Changing a nanobody against a LuxR family protein

The target is a regulatory LuxR family protein from Shinella, possibly a single domain of it: MTSTTQCPLPARLIEIVSLIADGLSAKEIAKRLGISPTTINNYIATAMAITGVHRSTALVATALRKGWIE

The binder starts as this nanobody, numbered sequentially along the chain: QVQLVESGGGLVQAGGSLRLSCTASGYTSDLNNMAWYRQAPGKERELVAAIASDGFTHYADSVKGRFTISRDNTKNTVSLQMDSLKPEDTAVYYCNAIRILRGTFDADSFWGQGTQVTVSS

Co-folded model of the target and the binder:
Amino acid sequence: MTSTTQCPLPARLIEIVSLIADGLSAKEIAKRLGISPTTINNYIATAMAITGVHRSTALVATALRKGWIE
Amino acid sequence: QVQLVESGGGLVQAGGSLRLSCTASGYTSDLNNMAWYRQAPGKERELVAAIASDGFTHYADSVKGRFTISRDNTKNTVSLQMDSLKPEDTAVYYCNAIRILRGTFDADSFWGQGTQVTVSS
């Protein structure tokens, strides 16, 4: 694990972004984490509000570049 | 396809309070996040507070304990209660809404026109 800059996202959001980067669908993430697809979408929207990006590719790219996920 | 209208801005003395309101109209189902941003002259726009449709909130460190975001999903209204205002809170405040597109992880983002908040010493 590389630690460079403190991540502004709560740990749950980091986990979801990492699973998106691994190629999981919303349904697969929901099953993995035991939460609803609506809850996942709310978390993604919150991450987008915090980071200022509105495409999942930009969200994942930002997370990778900042070292928040691997 | 979604319009956001802010109200409640104005001039207030330091230490005072204001309540901002933003109402969404048009196709307003499934707005996953609503938020307030602000931009002071010569500065970049910054997130102030965000609230998800299930009530999860996030605040910028600079406003924690002073600002409270709330949301009424039946009226599609988001509000920002601003207490203990400081001159550095002076900015144009913008309402924002985010909808995650069904079957994807991409989003539509909608912005209001902004409302001026001025805090005098």
């Amino acid at each position: 694990m590389t630690s460079t800059t403190q991540c502004p996202l709560p740990a749950r959001l980091i986990e979801i972004v990492s699973l998106i980067a691994d190629g999981l669908s919303a349904k697969e993430i929901a099953k993995r984490l035991g939460i609803s697809p609506t809850t996942i979408n709310n978390y993604i929207a919150t991450a987008m509000a915090i980071t200022g990006v509105h495409r999942s590719t930009a969200l994942v790219a930002t997370a990778l570049r900042k070292g928040w996920i691997e | 396809q979604v319009q956001l209208v802010e109200s409640g801005g104005g001039l207030v003395q330091a230490g005072g309070s204001l309540r901002l309101s933003c109402t969404a109209s048009g196709y307003t189902s499934d707005l996953n996040n609503m938020a307030w941003y602000r931009q002071a002259p010569g500065k970049e726009r910054e997130l102030v507070a965000a609230i998800a449709s299930d009530g999860f909130t996030h605040y910028a460190d600079s406003v924690k304990g002073r600002f409270t975001i709330s949301r009424d999903n039946t009226k599609n209204t988001v509000s920002l209660q601003m207490d203990s205002l400081k001159p550095e809170d002076t900015a144009v405040y913008y309402c924002n809404a985010i909808r995650i597109l069904r079957g994807t992880f991409d989003a539509d983002s909608f912005w209001g026109q902004g409302t001026q908040v001025t805090v005098s010493s």

All structures and binding outcomes here are computed predictions, not lab measurements.

Predicted engagement of the target by the Asn32Tyr/Ala50Ile variant wanes. In CDR1, Asn32 hydrogen bonds to the target's Asn42, while tyrosine bonds to Asn41 instead and reaches Thr38. In CDR2, the new isoleucine presses against the target's Ala49 and Ile50. Losing the Asn42 bond may outweigh the added packing, though either change could be responsible. The starting design remains the parent sequence.

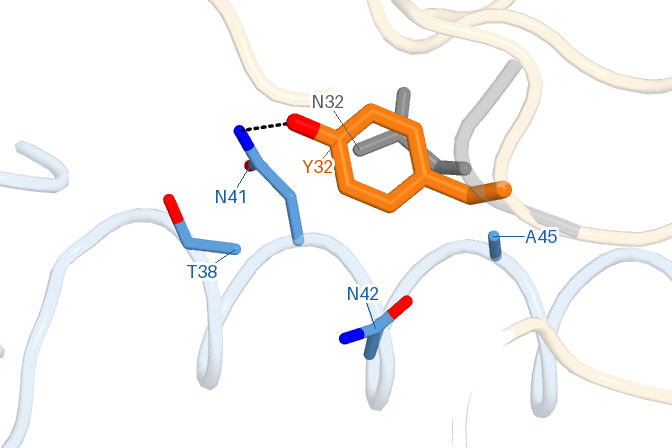
Asn32Tyr beside the target's Thr38, Asn41 and Asn42, with the old side chain gray, the new one orange and target residues blue. The close-ups each come from a single predicted structure, whose polar contacts are dashed; only those that persist from model to model count as bonds in the text.

Consider Phe105Met, in CDR3. Relative to the parent sequence, predicted affinity is raised. Methionine lies against the same target residues as phenylalanine: Ile20, Ser25, Ala26 and Ile44. The contacts alone do not explain the gain, but a flexible, nonpolar chain may settle here more easily than a rigid ring. Met105 is carried forward.

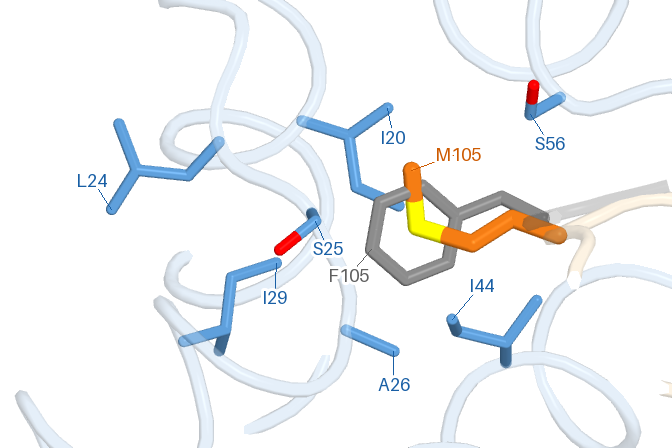
Phe105Met among the target's Ile20, Ser25, Ala26 and Ile44.

One would expect the Asp106Pro variant to bind far more weakly than the parent sequence. Asp106, in CDR3, hydrogen bonds to both the backbone and the side chain of the target's Ser56. Proline can form neither bond and only rests against Arg55. The binder's neighboring Met105 also slips off Ile20 and Ser25, suggesting that the aspartate holds this stretch of loop in place.

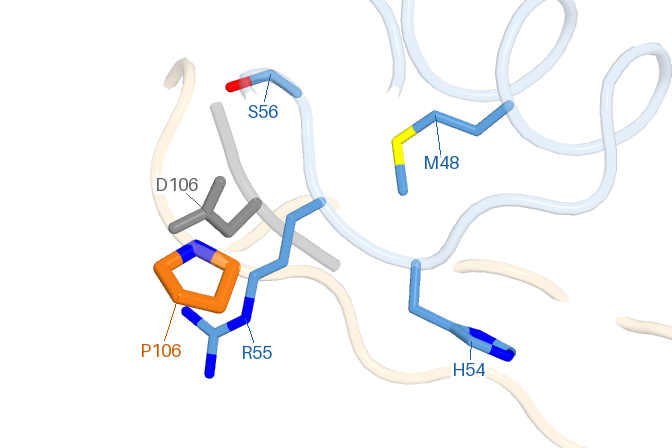
Asp106Pro near the target's His54, Arg55 and Ser56.

For the Asn33Gly/Ala107Asn variant, the modelled interface binds far worse. In CDR1, Asn33 touches the target's Ala45 and hydrogen bonds to Thr46, whereas glycine makes no lasting contact. In CDR3, Ala107 has a backbone-to-backbone hydrogen bond with the target's His54, but asparagine only grazes that residue and Met48. Two separate loops lose a hold at once, so the damage cannot be assigned to one.

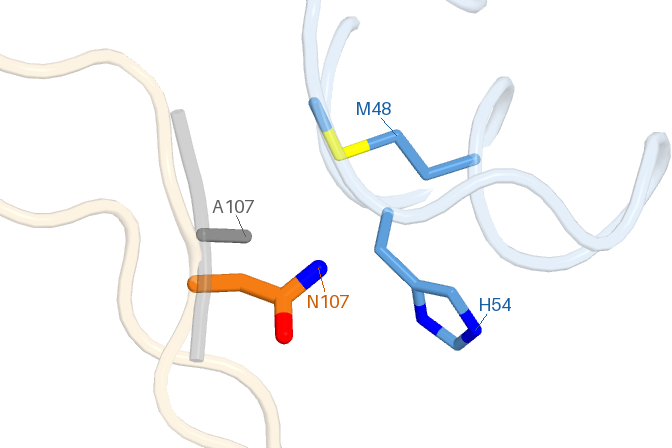
Ala107Asn beside the target's Met48 and His54.

Engagement of the target by the Asn33Leu/Ile98Ala variant is predicted to intensify. Leucine trades the hydrogen bond to the target's Thr46 for packing against it and Ala45, whose methyl groups suit a nonpolar partner. In CDR3, alanine gives up Ile98's contacts with Ala45, Met48, Ala49 and His54, yet the binder's Asp106 gains a salt bridge to Arg55. Perhaps less bulk lets the loop seat differently. Both changes enter the parent sequence, their separate contributions unknown.

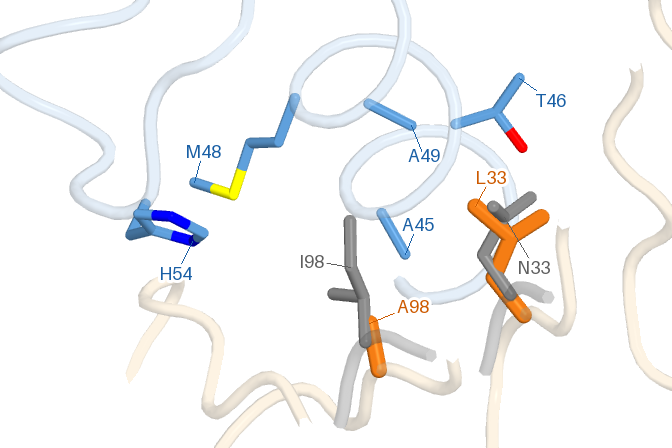
Asn33Leu/Ile98Ala against the target's Ala45, Thr46, Met48, Ala49 and His54.

Consider Ser53Thr/Met105Val. Its predicted affinity is lower than that of the parent sequence. Threonine, in CDR2, preserves serine's hydrogen bond to the target's Asn42. The shorter valine keeps Ala26 and Ile44 and picks up Ser56, but no longer reaches Ile20 or Ser25, and the binder's Asp106 loses its salt bridge. The contacts make valine the likelier culprit, without proving it.

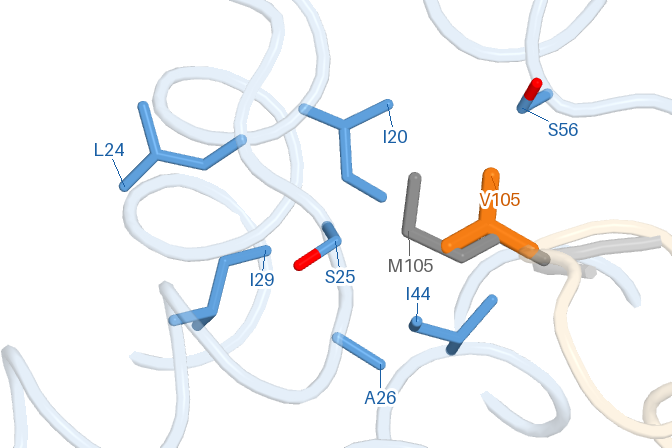
Met105Val amid the target's Ile20, Ser25, Ala26, Ile44 and Ser56.

The Ala52Tyr/Ile100Val variant would be expected to bind far more weakly. In the parent sequence, Ala52 of CDR2 sits against the target's Asn42, and Ile100 of CDR3 covers Asn41, Ile44 and Ala45. The variant cannot be placed reliably on the target, so its contacts are unknown. Tyrosine may be too large for alanine's space, and valine may underfill isoleucine's.

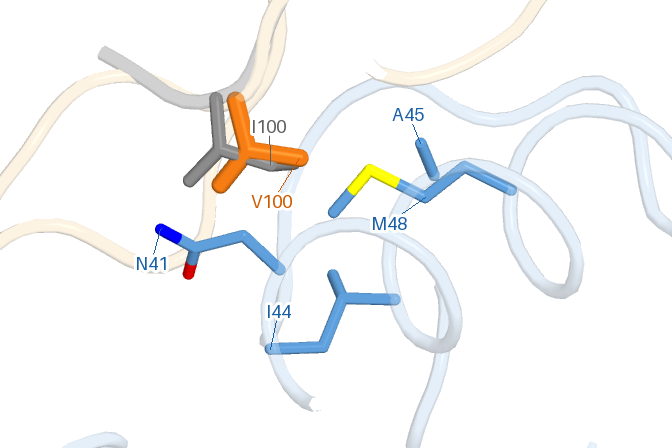
Ile100Val with the target's Asn41, Ile44, Ala45 and Met48.

For Asn32Ser/Ser53Gly, the computed interface binds worse. Both original side chains hydrogen bond to the target's Asn42, and both replacements merely brush it. Serine at 32 is probably too short, and glycine at 53 has no hydroxyl to offer. A new bond from the backbone of the binder's Thr104 to Ser56 does not appear to compensate.

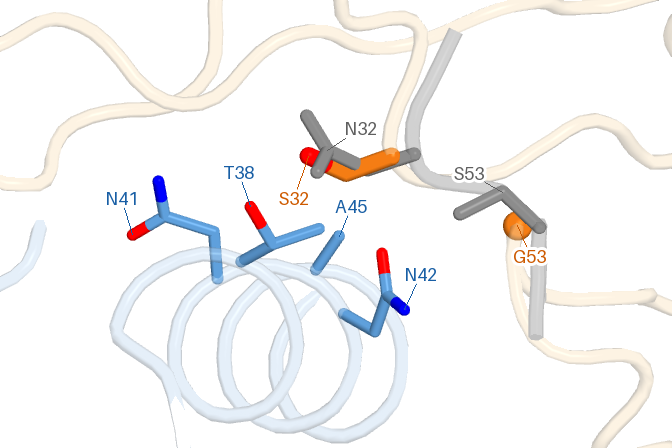
Asn32Ser/Ser53Gly around the target's Asn41 and Asn42.

Modelled engagement of the target by the Asn32Val/Phe56Met variant falls off. Valine cannot hydrogen bond through its side chain and hardly meets the target's Asn41 or Asn42. In CDR2, Phe56 rests on Tyr43 and Thr46, while methionine keeps Tyr43 but trades Thr46 for Asn42. Tyrosine, serine and valine at 32 have all lost the Asn42 bond in poorer variants, which argues for asparagine, although each came with a second change.

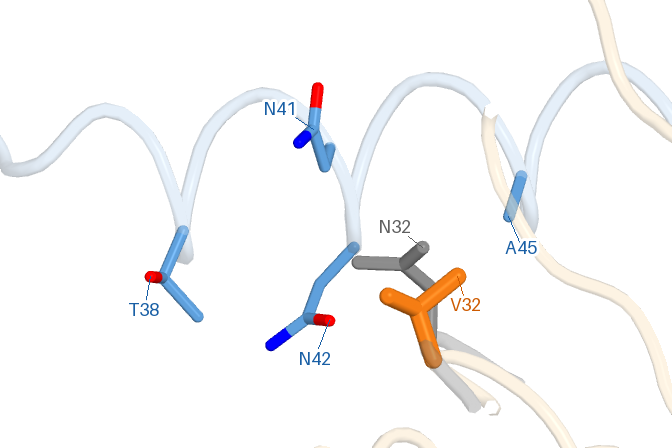
Asn32Val beside the target's Thr38, Asn41, Asn42 and Ala45.

Consider Ala52Arg/Asp54Thr, both in CDR2. Predicted affinity drops far below that of the parent sequence. Arginine extends past the target's Asn42 to Tyr43, and the binder's Phe56 loses its hold on Tyr43 and Thr46. Position 54 is peripheral with either side chain. A plausible reading is that arginine crowds out the phenylalanine, which fits the earlier suggestion that position 52 has little room.

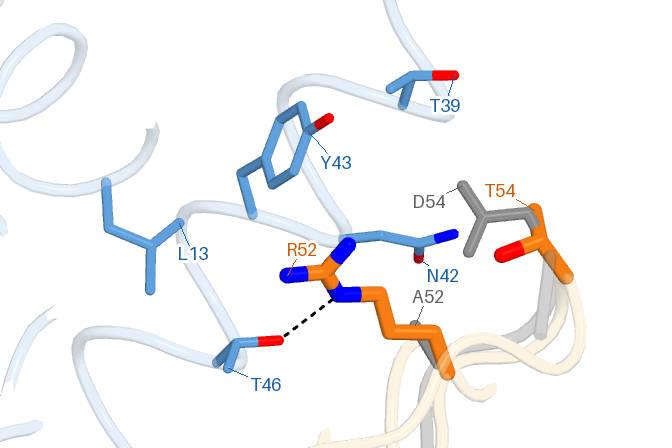
Ala52Arg/Asp54Thr near the target's Thr39, Asn42, Tyr43 and Thr46.

One would expect the Met105Tyr/Ala107Met variant to bind less tightly than the parent sequence. Tyrosine keeps methionine's partners and adds hydrogen bonds to the target's backbone at Leu24, Ser25 and Ala26. Met107 retains the His54 backbone bond and adds packing on Ala45 and Met48. Between them, however, Asp106 loses its bond to the Ser56 side chain. The extra bulk may nudge the aspartate out of position, and more contacts need not mean a better fit.

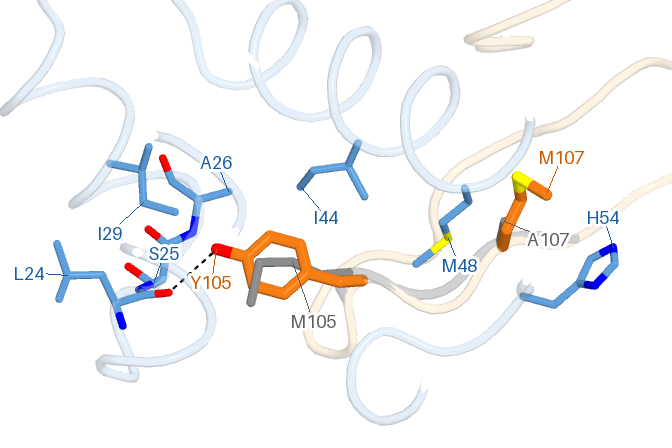
Met105Tyr/Ala107Met with the target's Leu24, Ser25, Ala26, Met48 and His54.

For the His58Val/Ser109Asp variant, the interface is predicted to bind better. In CDR2, histidine touches only the target's Ile50, while valine packs against Thr46 as well, a good nonpolar match. In CDR3, Ser109 scarcely reaches the target's His54, but aspartate leans on it and forms a hydrogen bond, as a carboxylate readily does with histidine. Either or both could be helping, and both join the parent sequence.

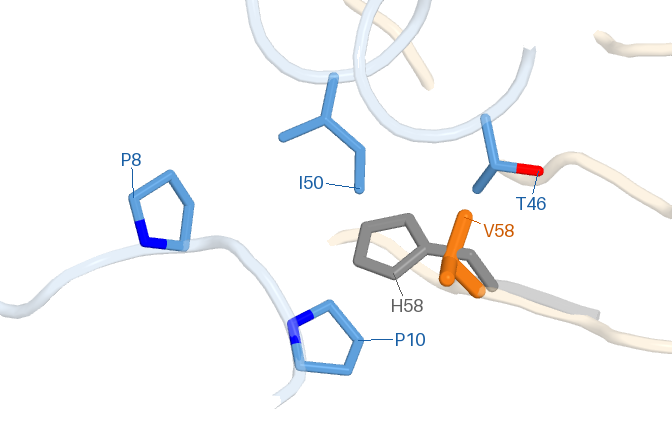
His58Val beside the target's Thr46 and Ile50.

Predicted engagement by the Asp54Pro/Ile100Leu variant declines sharply. Leucine meets the same target residues as isoleucine, and proline gives up only glancing contacts with Thr39 and Asn42. The visible losses lie elsewhere, as the binder's Ser53 lets go of Asn42 and Asp106 loses its bond to the Ser56 side chain. Proline may distort CDR2, or leucine's different branching may shift CDR3.

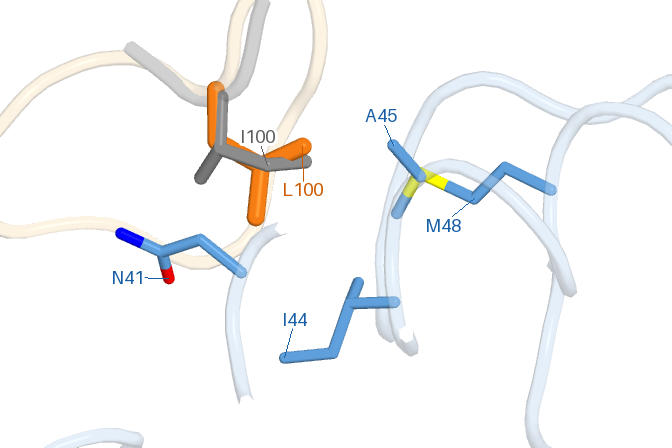
Ile100Leu against the target's Asn41, Ile44 and Ala45.

Consider Met105Asn. Relative to the parent sequence, computed affinity is lowered. Asparagine hydrogen bonds to the target's backbone at Leu24 and Ala26 and still touches Ile44, but loses methionine's packing on Ile20, Ser25 and Ala26. Because this change comes alone, it is good evidence that these polar bonds do not replace a snug nonpolar fit here.

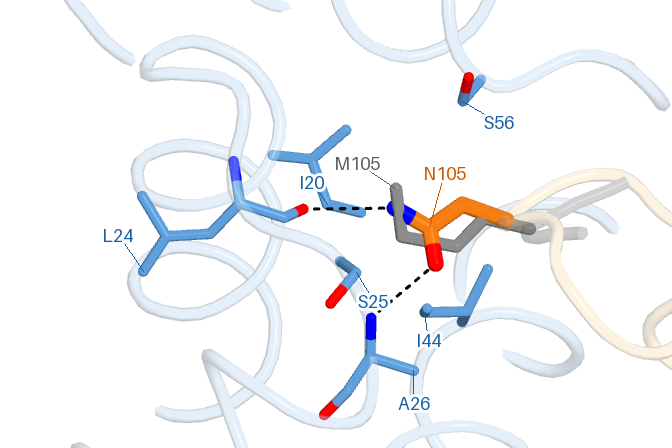
Met105Asn among the target's Ile20, Leu24, Ala26 and Ile44.

The Asp106Asn/Ala107Glu variant is expected to bind much more weakly. Neither new residue keeps steady contact with the target, so the Arg55 salt bridge and the hydrogen bonds to Ser56 and His54 all disappear. The binder's Met105 again leaves Ile20 and Ser25. Asparagine has roughly aspartate's shape without its charge, so the charge may be important, though the larger glutamate could also dislodge the loop.

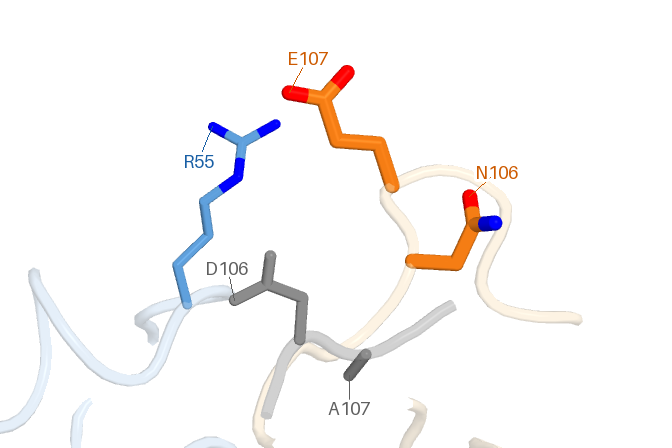
Asp106Asn/Ala107Glu near the target's Arg55, with the old binder laid onto the new pose.

For Leu33Met/Val58Ala, the modelled interface binds worse. Methionine keeps the target's Ala45 but trades Thr46 for Ala49. Alanine keeps the target's Ile50 but also falls short of Thr46. With both positions off that threonine, the result suggests that covering it matters.

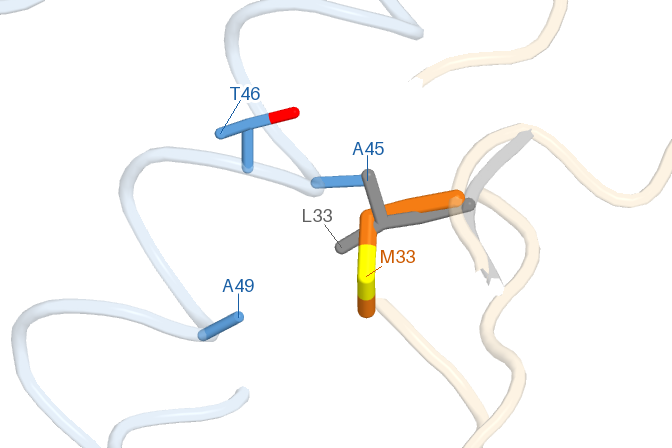
Leu33Met with the target's Ala45, Thr46 and Ala49.

Engagement of the target by the Leu33Phe/Ile100Tyr variant is predicted to weaken greatly. In the parent sequence, Leu33 and Ile100 both rest on the target's Ala45, within a helix. With rings at both positions, no trustworthy placement emerges and there are no contacts to compare. The aromatics may simply be too bulky to share that surface.

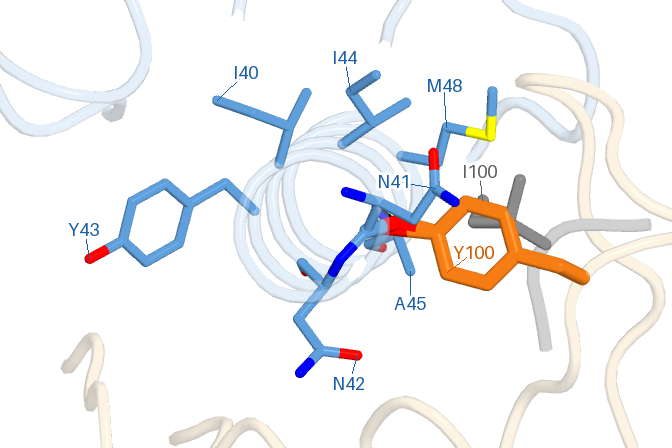
Ile100Tyr by the target's Asn41, Ile44, Ala45 and Met48.

Consider Leu33Val/Met105Ile. Predicted affinity is lower than for the parent sequence. Valine still touches the target's Ala45 and Thr46, and isoleucine keeps methionine's partners except for exchanging Ser25 for Ser56. The binder's framework residue Leu47 loses contact with Ala49. These modest differences do not clearly explain the result, though both replacements branch close to the backbone and may adapt less easily.

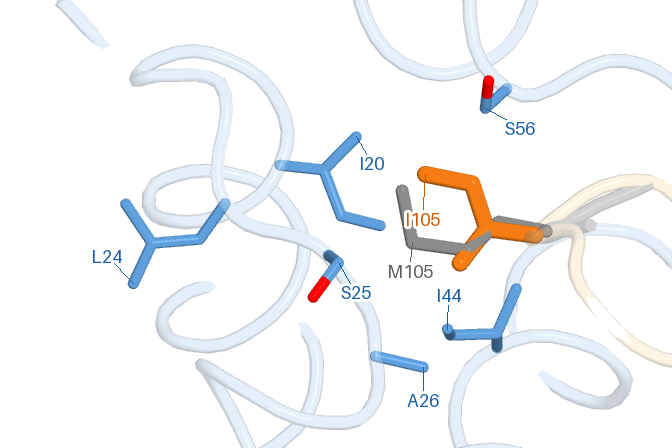
Met105Ile among the target's Ile20, Ser25, Ala26, Ile44 and Ser56.

The best design overall carries Asn33Leu/His58Val/Ile98Ala/Phe105Met/Ser109Asp. Its interface is modelled with confidence, and it is predicted to bind far better than the starting nanobody.

Its sequence is: QVQLVESGGGLVQAGGSLRLSCTASGYTSDLNLMAWYRQAPGKERELVAAIASDGFTVYADSVKGRFTISRDNTKNTVSLQMDSLKPEDTAVYYCNAARILRGTMDADDFWGQGTQVTVSS

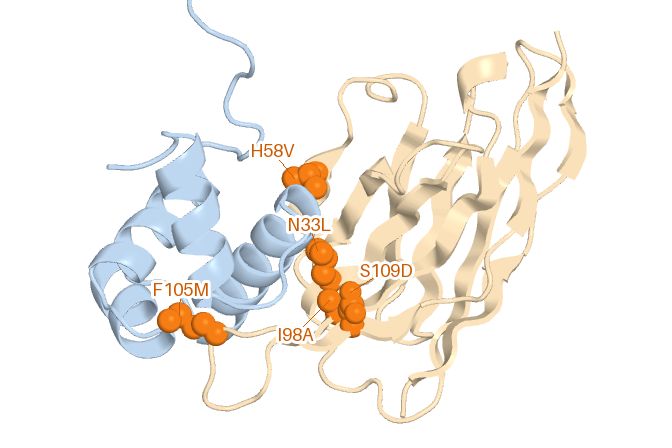
The final complex, with the target pale blue, the binder pale orange and the side chains that differ from the start as orange spheres.

Against this target, the predictions favor closely fitted nonpolar side chains along the helix running from Asn41 to Ile50. The binder's Ile100 covers Asn41, Ile44 and Ala45, Leu33 and Val58 flank Thr46, Phe56 rests on Leu13, Tyr43 and Thr46, and Leu47 meets Ala49 and Ile50. The site lined by the target's Ile20, Ser25, Ala26 and Ile44 appears to want a long, flexible, nonpolar chain at 105, where methionine does best among those tried.

They also favor polar anchors on either side. The target's Asn42 takes hydrogen bonds from the binder's Asn32 and Ser53, with a small Ala52 alongside. The target's loop at His54 and Arg55, with the adjoining Ser56, suits aspartates at 106 and 109 and a small Ala107 that pairs backbone to backbone with His54. Position 98 can do without a large side chain.

The predictions argue against losing the aspartate at 106, putting a ring or a short polar residue at 105, uncovering the target's Thr46, adding bulk at 52 or 107, and replacing Asn32 or Ile100. The advice on 105 and 106 is firmest, since only those positions are changed on their own.